# Designing a nanobody against a Frankiaceae carrier domain

The target is a carrier domain-containing protein from Frankiaceae.

Target sequence: MSQQVEDIEIFIIDIVSQRLEVPVEEIPSDAAIGSFGIDSFGAVEIAVALKNTYDVLFVAGEIGVDFTIADIAELAVEKLAQPVDVGA

Starting nanobody, numbered sequentially along the chain: QVQLQESGGGLVQAGGSLRLSCAASGYTVSDRRNGWYRQAPGKEREFVAAIFRSGSTLYADSVKGRFTISRDNAKNTVYLQMNSLKPEDTAVYYCAALDFDEGLLVYWGQGTQVTVSS

A model of the two together, with the target as the first chain:
Amino acid sequence: MSQQVEDIEIFIIDIVSQRLEVPVEEIPSDAAIGSFGIDSFGAVEIAVALKNTYDVLFVAGEIGVDFTIADIAELAVEKLAQPVDVGA
Amino acid sequence: QVQLQESGGGLVQAGGSLRLSCAASGYTVSDRRNGWYRQAPGKEREFVAAIFRSGSTLYADSVKGRFTISRDNAKNTVYLQMNSLKPEDTAVYYCAALDFDEGLLVYWGQGTQVTVSS
């Protein structure tokens, strides 16, 4: 897992911790955000925070409540990074 | 070493269906984010569908409701079920695997041609 993915995961965990008023240790990165109380408004809040901090842009509704924090972080890195193409 | 081999392309009439397969070796399909991309003549390669390590999926707006990405971990294979095909879906379809371990590496298959006649 790249440092950039880990950094973004930690950032999202902090946002979720503040919104839900629970310690960061109770927030799983590998469970659907809907399963621990994030609704569609919470998903928008995460997208806005990522835009403001990382300048990453999400299409409306792109982050579903079935996504994990890990999924969101990887999607964010996919949008930010310069990919290196490796042919099969 | 990672290898991806697409199959299942061909000629189909509009309204028809095809299922593309992407046989993977050198990694386990559930350990990486996998996806399908396509490139029509004279156009840039575009995103079609993704399946994340978690199993969550994402689709381009142009294919939502018609295409379904899935995977079979026992066969180490990723699928794209394409229903209600349109001439606009005509393209070379590429399977890709994304690796985030040290930056972003994208492994590409060789592609499979899909042609949808009206």

All structures and binding effects here are predicted by computation, not measured in experiments.

## The CDR2 and CDR3 loops

Q: The first step adds a hydroxyl to a CDR2 ring with F52Y. What happens?

A: Predicted affinity decreases, so the starting design remains the incumbent, the best so far. The binder's Phe52 rests against the target's Phe67, Asp71 and Leu75. Tyr52 gains a hydrogen bond to target Glu78 but loses Leu75, apparently a poor trade in this setting.

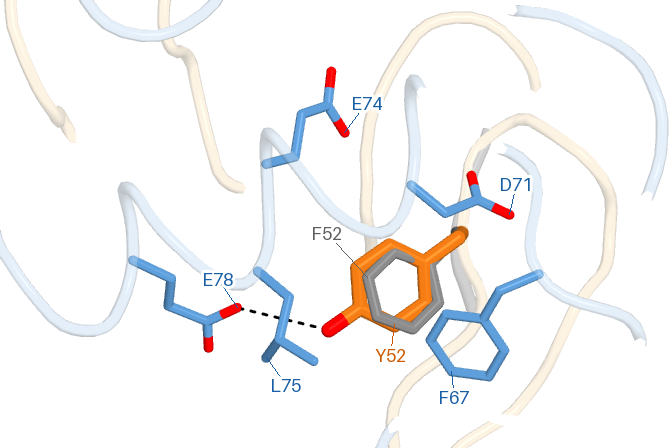
F52Y near target Phe67, Asp71, Leu75 and Glu78, with the old side chain gray, the new one orange and target residues blue. Here and below, any dashes link polar atoms that lie close in one sampled model; only those that persist from model to model count as bonds in the text.

Q: How does S56K, also in CDR2, fare?

A: It is expected to be a much weaker binder. The binder's Ser56 hydrogen-bonds to the backbone of target Asp66 and touches Phe67. With lysine, no reliable complex emerges. Its charge might suit this acidic target, but the long chain probably does not fit.

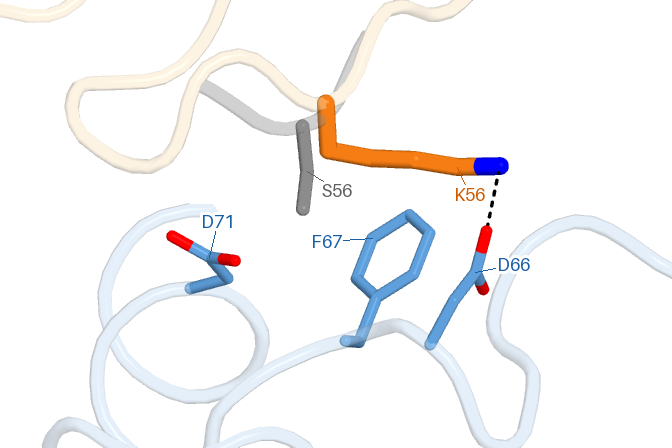
S56K beside target Asp66, Phe67 and Asp71.

Q: What about D101E and V106A together in CDR3?

A: The pair comes out behind in the prediction. The binder's Asp101 hydrogen-bonds to target Met1 and Ser2, which the longer Glu101 only grazes. Ala106 keeps valine's backbone bonds to target Val84 and Val86, but the binder's Trp108 loses its own to Val86, and Phe52 loses target Leu75. Neither swap can be blamed alone.

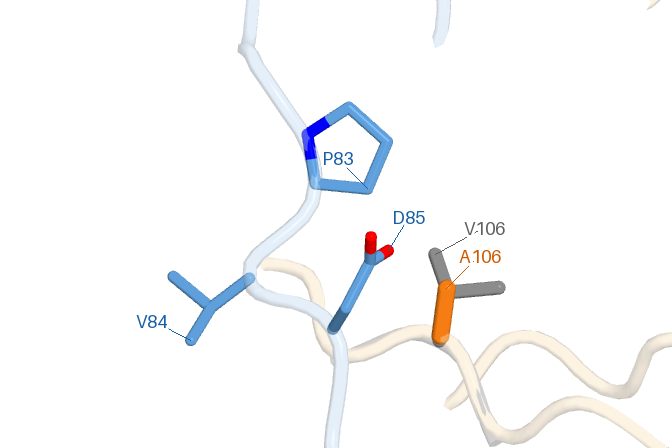
V106A beside target Pro83, Val84 and Asp85.

Q: What comes of combining F52L, S56K, L58M and L105I?

A: The calculation strongly disfavors the set and finds no dependable pose. Three swaps are conservative, altering side chains that cover the target's Phe67, Leu75, Glu62 and Val84. The fourth, S56K, was damaging by itself and could account for the result.

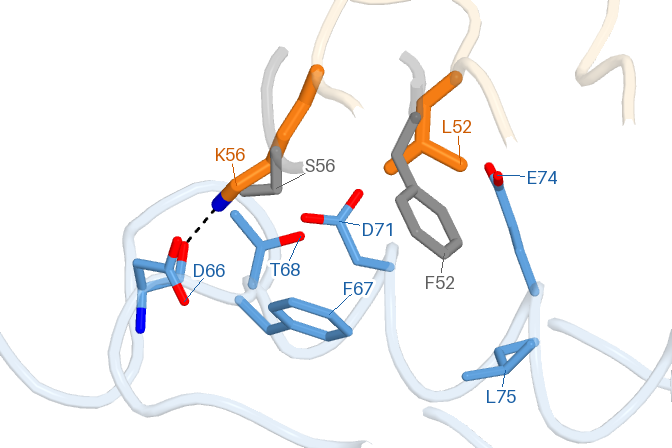
S56K and F52L near target Asp66, Phe67, Asp71 and Leu75.

Q: How does the design respond to R32L, F52Y, S54Y and D101E?

A: Predicted affinity increases, and this becomes the incumbent. The binder's Ser54 offered a hydrogen bond to target Asp71. Tyr54 bonds to it through the backbone and spreads its ring over Asp30, Thr68, Ala70 and Asp71. Tyr52 again bonds to target Glu78, now keeping Leu75 and adding Glu74. The binder's Ser56 shifts its bond from target Asp66 to the backbone of Thr68.

Position 32 in CDR1 has no lasting contact before or after, Glu101 again only grazes the target, and framework Tyr37 loses its bond to target Glu78. The broader coverage by Tyr54 plausibly explains the gain, though no variant isolates it.

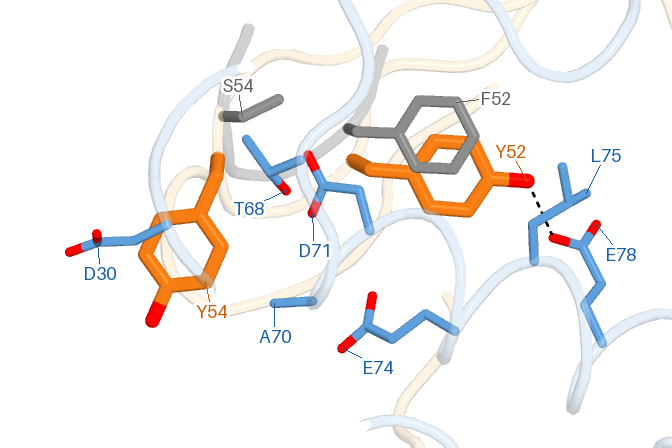
F52Y and S54Y among target Asp30, Thr68, Ala70, Asp71 and Glu78.

## CDR3, the target's ends and the helix at Glu78

Q: What does Y107E do at the end of CDR3?

A: It is predicted to diminish binding sharply. The binder's Tyr107 lies against target Val86, whereas glutamate finds no stable partner. The binder's Leu104 also loses target Pro83 and its backbone bond to Val84, and Phe100 loses a backbone bond to target Ser2. Replacing a ring with a negative charge near an acidic target seems to unsettle the loop.

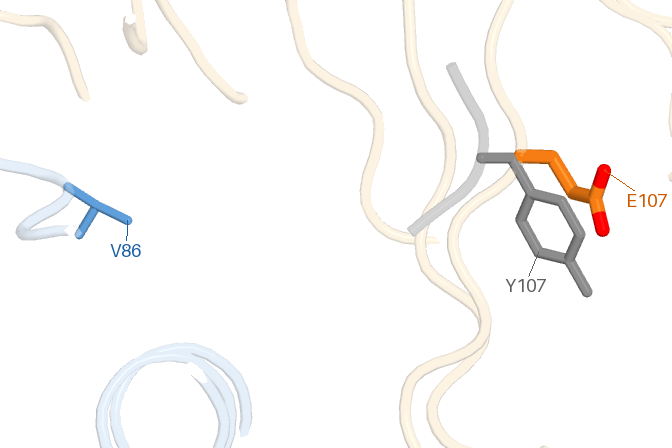
Y107E beside target Val86.

Q: Where do R53K, L98F, F100A and L105Y leave the design?

A: Far behind in the prediction, without a trustworthy pose. In the incumbent, Arg53 forms a salt bridge with target Glu74, Leu98 leans on Glu78, and Leu105 covers Val84 and Val86. The binder's Phe100 spans target Val5, Glu74, Val77 and Glu78. Alanine cannot fill that space, a likely cost, though four simultaneous swaps obscure the cause.

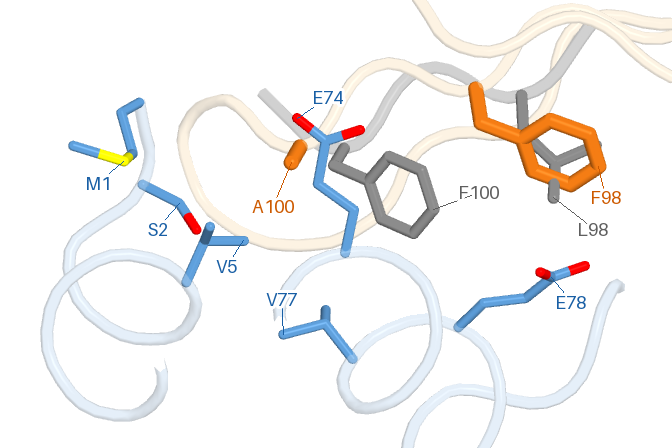
F100A and L98F near target Val5, Glu74, Val77 and Glu78.

Q: What if Y52F restores the original ring, alongside L98I?

A: The result is expected to be a far weaker binder, and its placement is uncertain. Both positions meet target Glu78: one swap removes the hydroxyl that bonds to it, and the other reshapes the side chain against it. Phe52 served in the starting design, so either its new surroundings or the isoleucine may be responsible.

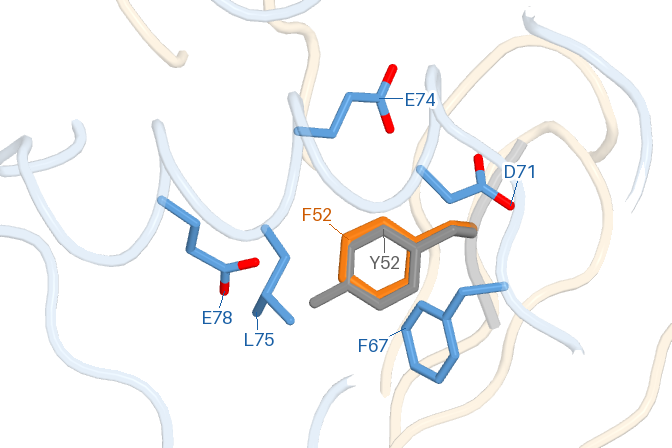
Y52F near target Phe67, Asp71, Leu75 and Glu78.

Q: How do Y52R, R53H, F100Y and E102S work out?

A: They are heavily disfavored by the calculation, and the nanobody binds in a different modelled pose. Arg52 makes a salt bridge with target Asp71, but His53 loses Glu74, and Tyr100 only brushes Ser2 and Glu74. Position 102 goes from grazing target Met1 to no lasting contact. One new ion pair apparently cannot replace so much packing.

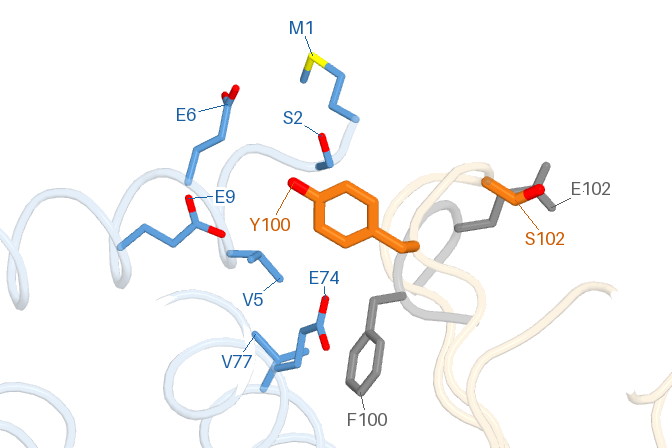
F100Y and E102S near target Met1, Ser2, Val5, Glu74 and Val77.

Q: What is the effect of shortening a CDR3 side chain with L104V?

A: The swap is predicted to boost binding and joins the incumbent. Like leucine, Val104 touches target Ala81 and Pro83 and makes a backbone bond to Val84, while the binder's Val106 loses its contact with Pro83. These contacts do not explain the gain. Valine's preference for an extended backbone may help this stretch pair with the target's tail.

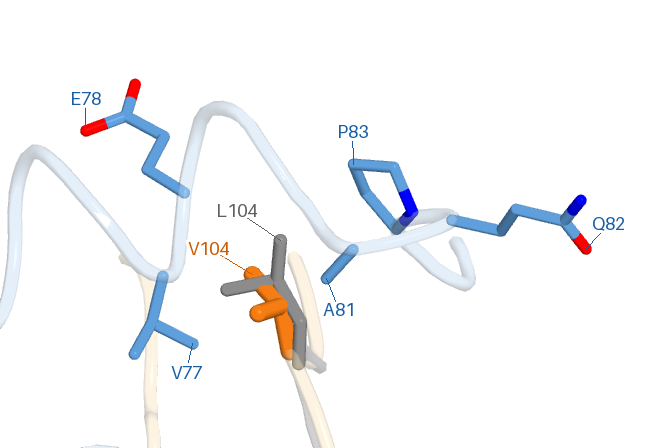
L104V beside target Ala81, Gln82 and Pro83.

## The CDR2 turn and the patch under Phe100

Q: This step brings Y54S, S56N, L58R and L105V. What follows?

A: Predicted affinity decreases steeply, and no convincing complex forms. The swaps remove the binder's Tyr54 ring, enlarge Ser56 beside target Asp71, put a charge against target Glu62 and trim the cover over Val84 and Val86. Their effects cannot be separated here.

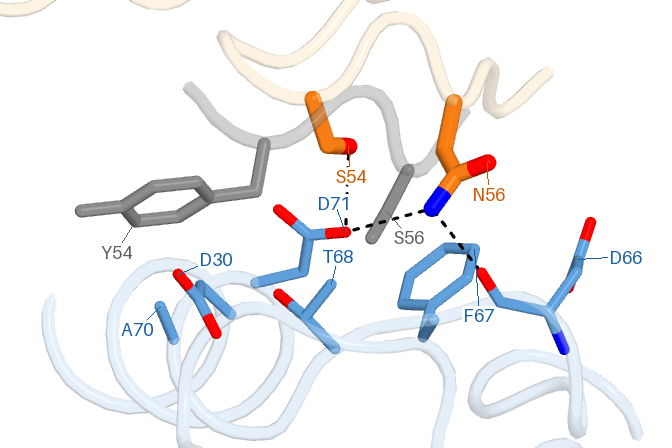
S56N and Y54S near target Asp30, Phe67, Thr68 and Asp71.

Q: And S56N by itself?

A: It also comes out far behind in the prediction, with no reliable pose, which could suffice to explain the previous step. The incumbent's Ser56 nestles against target Phe67 and hydrogen-bonds to Asp71 and the Thr68 backbone. Asparagine can make hydrogen bonds too, so the result, like that of lysine, suggests a lack of room.

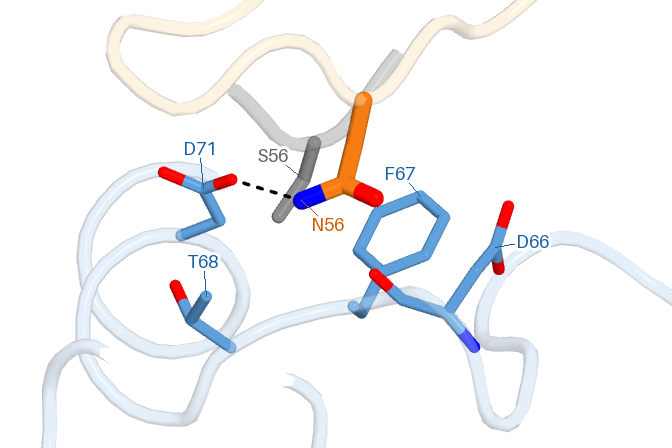
S56N beside target Phe67, Thr68 and Asp71.

Q: What happens when F100K puts a positive charge near the target's Glu74 and Glu78?

A: The calculation strongly disfavors it and cannot place the nanobody with confidence. The binder's Phe100 lies across those glutamates, but also covers target Val5 and Val77. This patch seems to need a broad nonpolar face more than a countercharge.

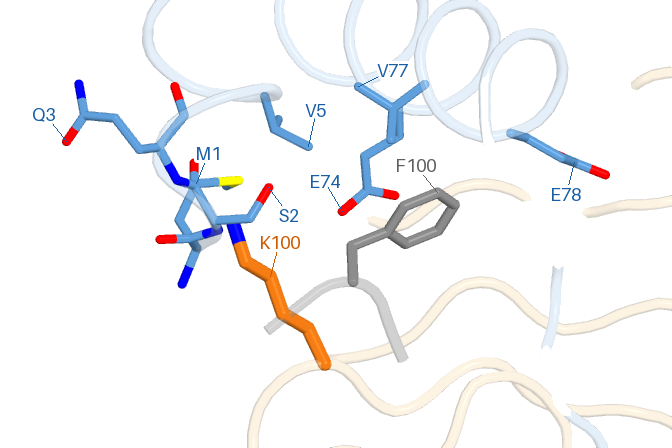
F100K, with the variant overlaid on the earlier design's pose, near target Val5, Glu74, Val77 and Glu78.

Q: How about R53N with F100I?

A: The pair is predicted to diminish binding greatly, leaving the pose unresolved. Asn53 cannot form arginine's salt bridge with target Glu74. Ile100 is nonpolar but lacks the flat ring that covered target Val5 and Val77. Either loss could matter.

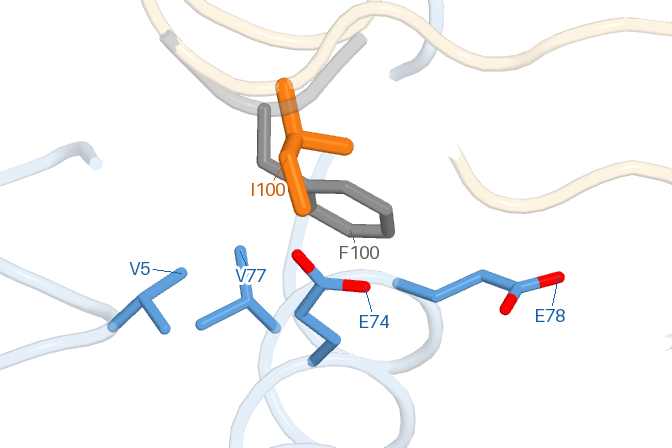
F100I, with the variant overlaid on the earlier design's pose, near target Val5, Glu74, Val77 and Glu78.

## CDR2 and the strand along the target's tail

Q: What results from replacing both CDR2 tyrosines, with Y52L and Y54S?

A: This is expected to be a much weaker binder, with no settled pose. Leu52 cannot hydrogen-bond to target Glu78, and Ser54 is too small to cover the patch around Asp30 and Ala70. The starting design managed with Ser54, but it still had a ring at 52.

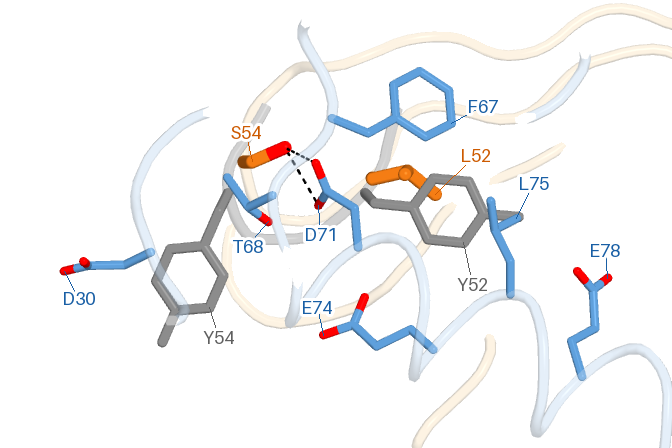
Y52L and Y54S near target Asp30, Thr68, Asp71, Leu75 and Glu78.

Q: How does the set Y52G, S56G, L58R and V106R perform?

A: Predicted affinity drops a long way, and no credible complex remains. The glycines strip away two side chains that grip the target around Asp71 and probably loosen CDR2. The arginines add bulk and charge by target Glu62 and along the backbone pairing with Val84 and Val86. No single swap can be singled out.

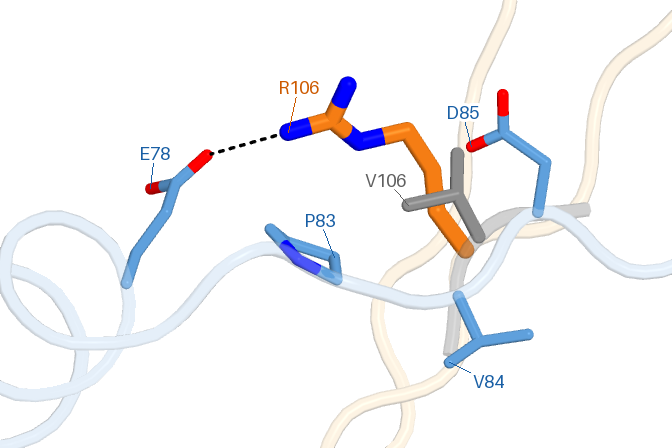
V106R near target Pro83, Val84 and Asp85.

Q: What does L58N change on its own?

A: The design falls far behind in the prediction and loses its well-defined pose. The incumbent's Leu58 contacts just target Glu62, which hardly explains so large an effect. Perhaps it shields the nearby nonpolar surface of target Phe67 and Leu75, as a polar asparagine would not.

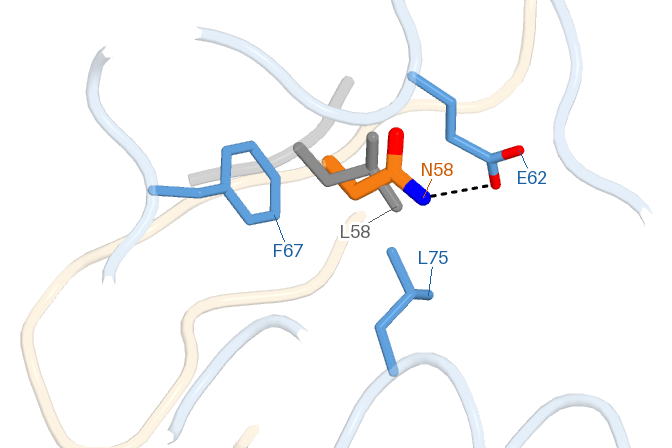
L58N near target Glu62, Phe67 and Leu75.

Q: What do T57K and V106A do together?

A: They are favored by the calculation, and both pass into the incumbent. The binder's Thr57 grazes target Asp66 and Phe67, and Lys57 only Phe67. Ala106 preserves the backbone bonds to target Val84 and Val86, while target Phe67 now meets the binder's Leu58 instead of Tyr52.

These small shifts leave the gain unexplained. Lysine may add a general attraction to the acidic target, but neither swap is tested alone, and V106A earlier belonged to a disfavored pair.

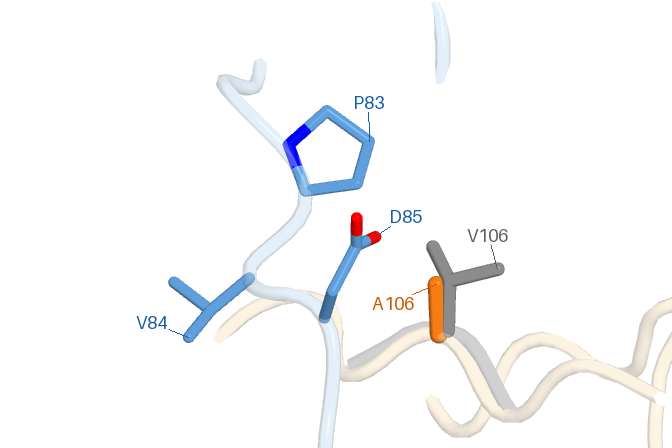
V106A alongside target Pro83, Val84 and Asp85.

Q: What is the outcome of Y52V?

A: It is predicted to diminish binding severely, with no dependable pose. The incumbent's Tyr52 lies on target Asp71, Glu74 and Leu75 and bonds to Glu78. Valine probably cannot reach across this helix face, in keeping with the poor predictions for every variant lacking tyrosine or phenylalanine here.

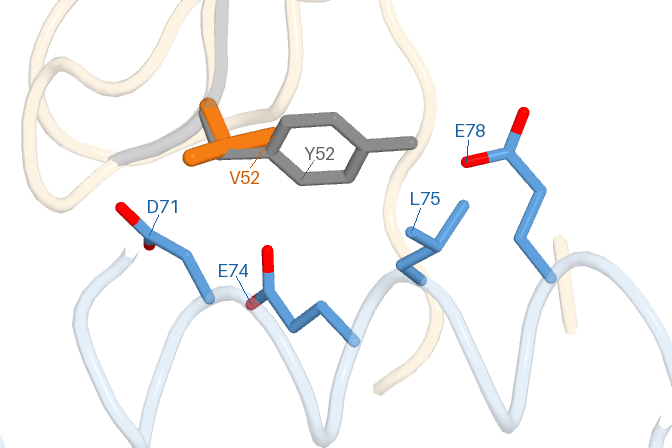
Y52V, with the variant overlaid on the earlier design's pose, near target Asp71, Glu74, Leu75 and Glu78.

## What this target wants from a binder

The best design carries R32L, F52Y, S54Y, T57K, D101E, L104V and V106A. It is expected to be a far stronger binder than the start, and its modelled interface is confident.

Its sequence: QVQLQESGGGLVQAGGSLRLSCAASGYTVSDLRNGWYRQAPGKEREFVAAIYRYGSKLYADSVKGRFTISRDNAKNTVYLQMNSLKPEDTAVYYCAALDFEEGVLAYWGQGTQVTVSS

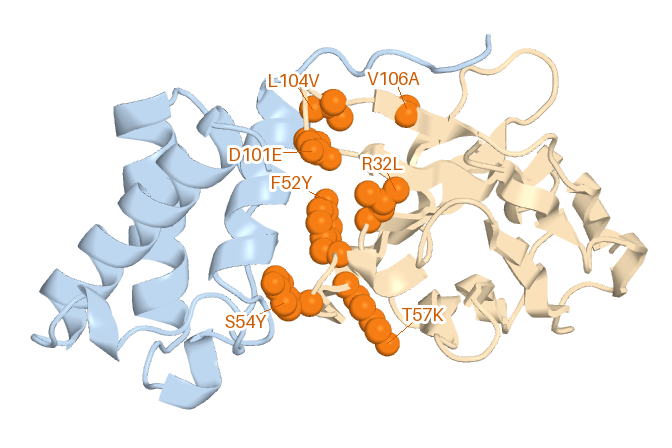
The whole final complex, with the target pale blue, the binder pale orange and side chains that differ from the start as orange spheres.

Along the target's helix from Ala70 to Glu78, the predictions favor aromatic rings on the binder: phenylalanine at 100, and tyrosines at 52 and 54 when they come together. They also favor keeping the small, hydrogen-bonding Ser56 and the nonpolar Leu58. The binder's Arg33 and Arg53 supply salt bridges to target Glu78 and Glu74, and Leu98 rests on Glu78, though none of these three is tested alone.

Along the target's tail, the predictions favor backbone pairing with Val84 and Val86, with a compact valine at binder position 104 and tyrosine at 107. Position 106 bonds through its backbone and accepts valine or alanine.

They disfavor larger side chains at 56, loss of the ring at 52 or 100, asparagine at 58 and glutamate at 107. Although the target is acidic, lysine in place of the closely packed Ser56 or Phe100 is predicted to cost far more than its charge returns.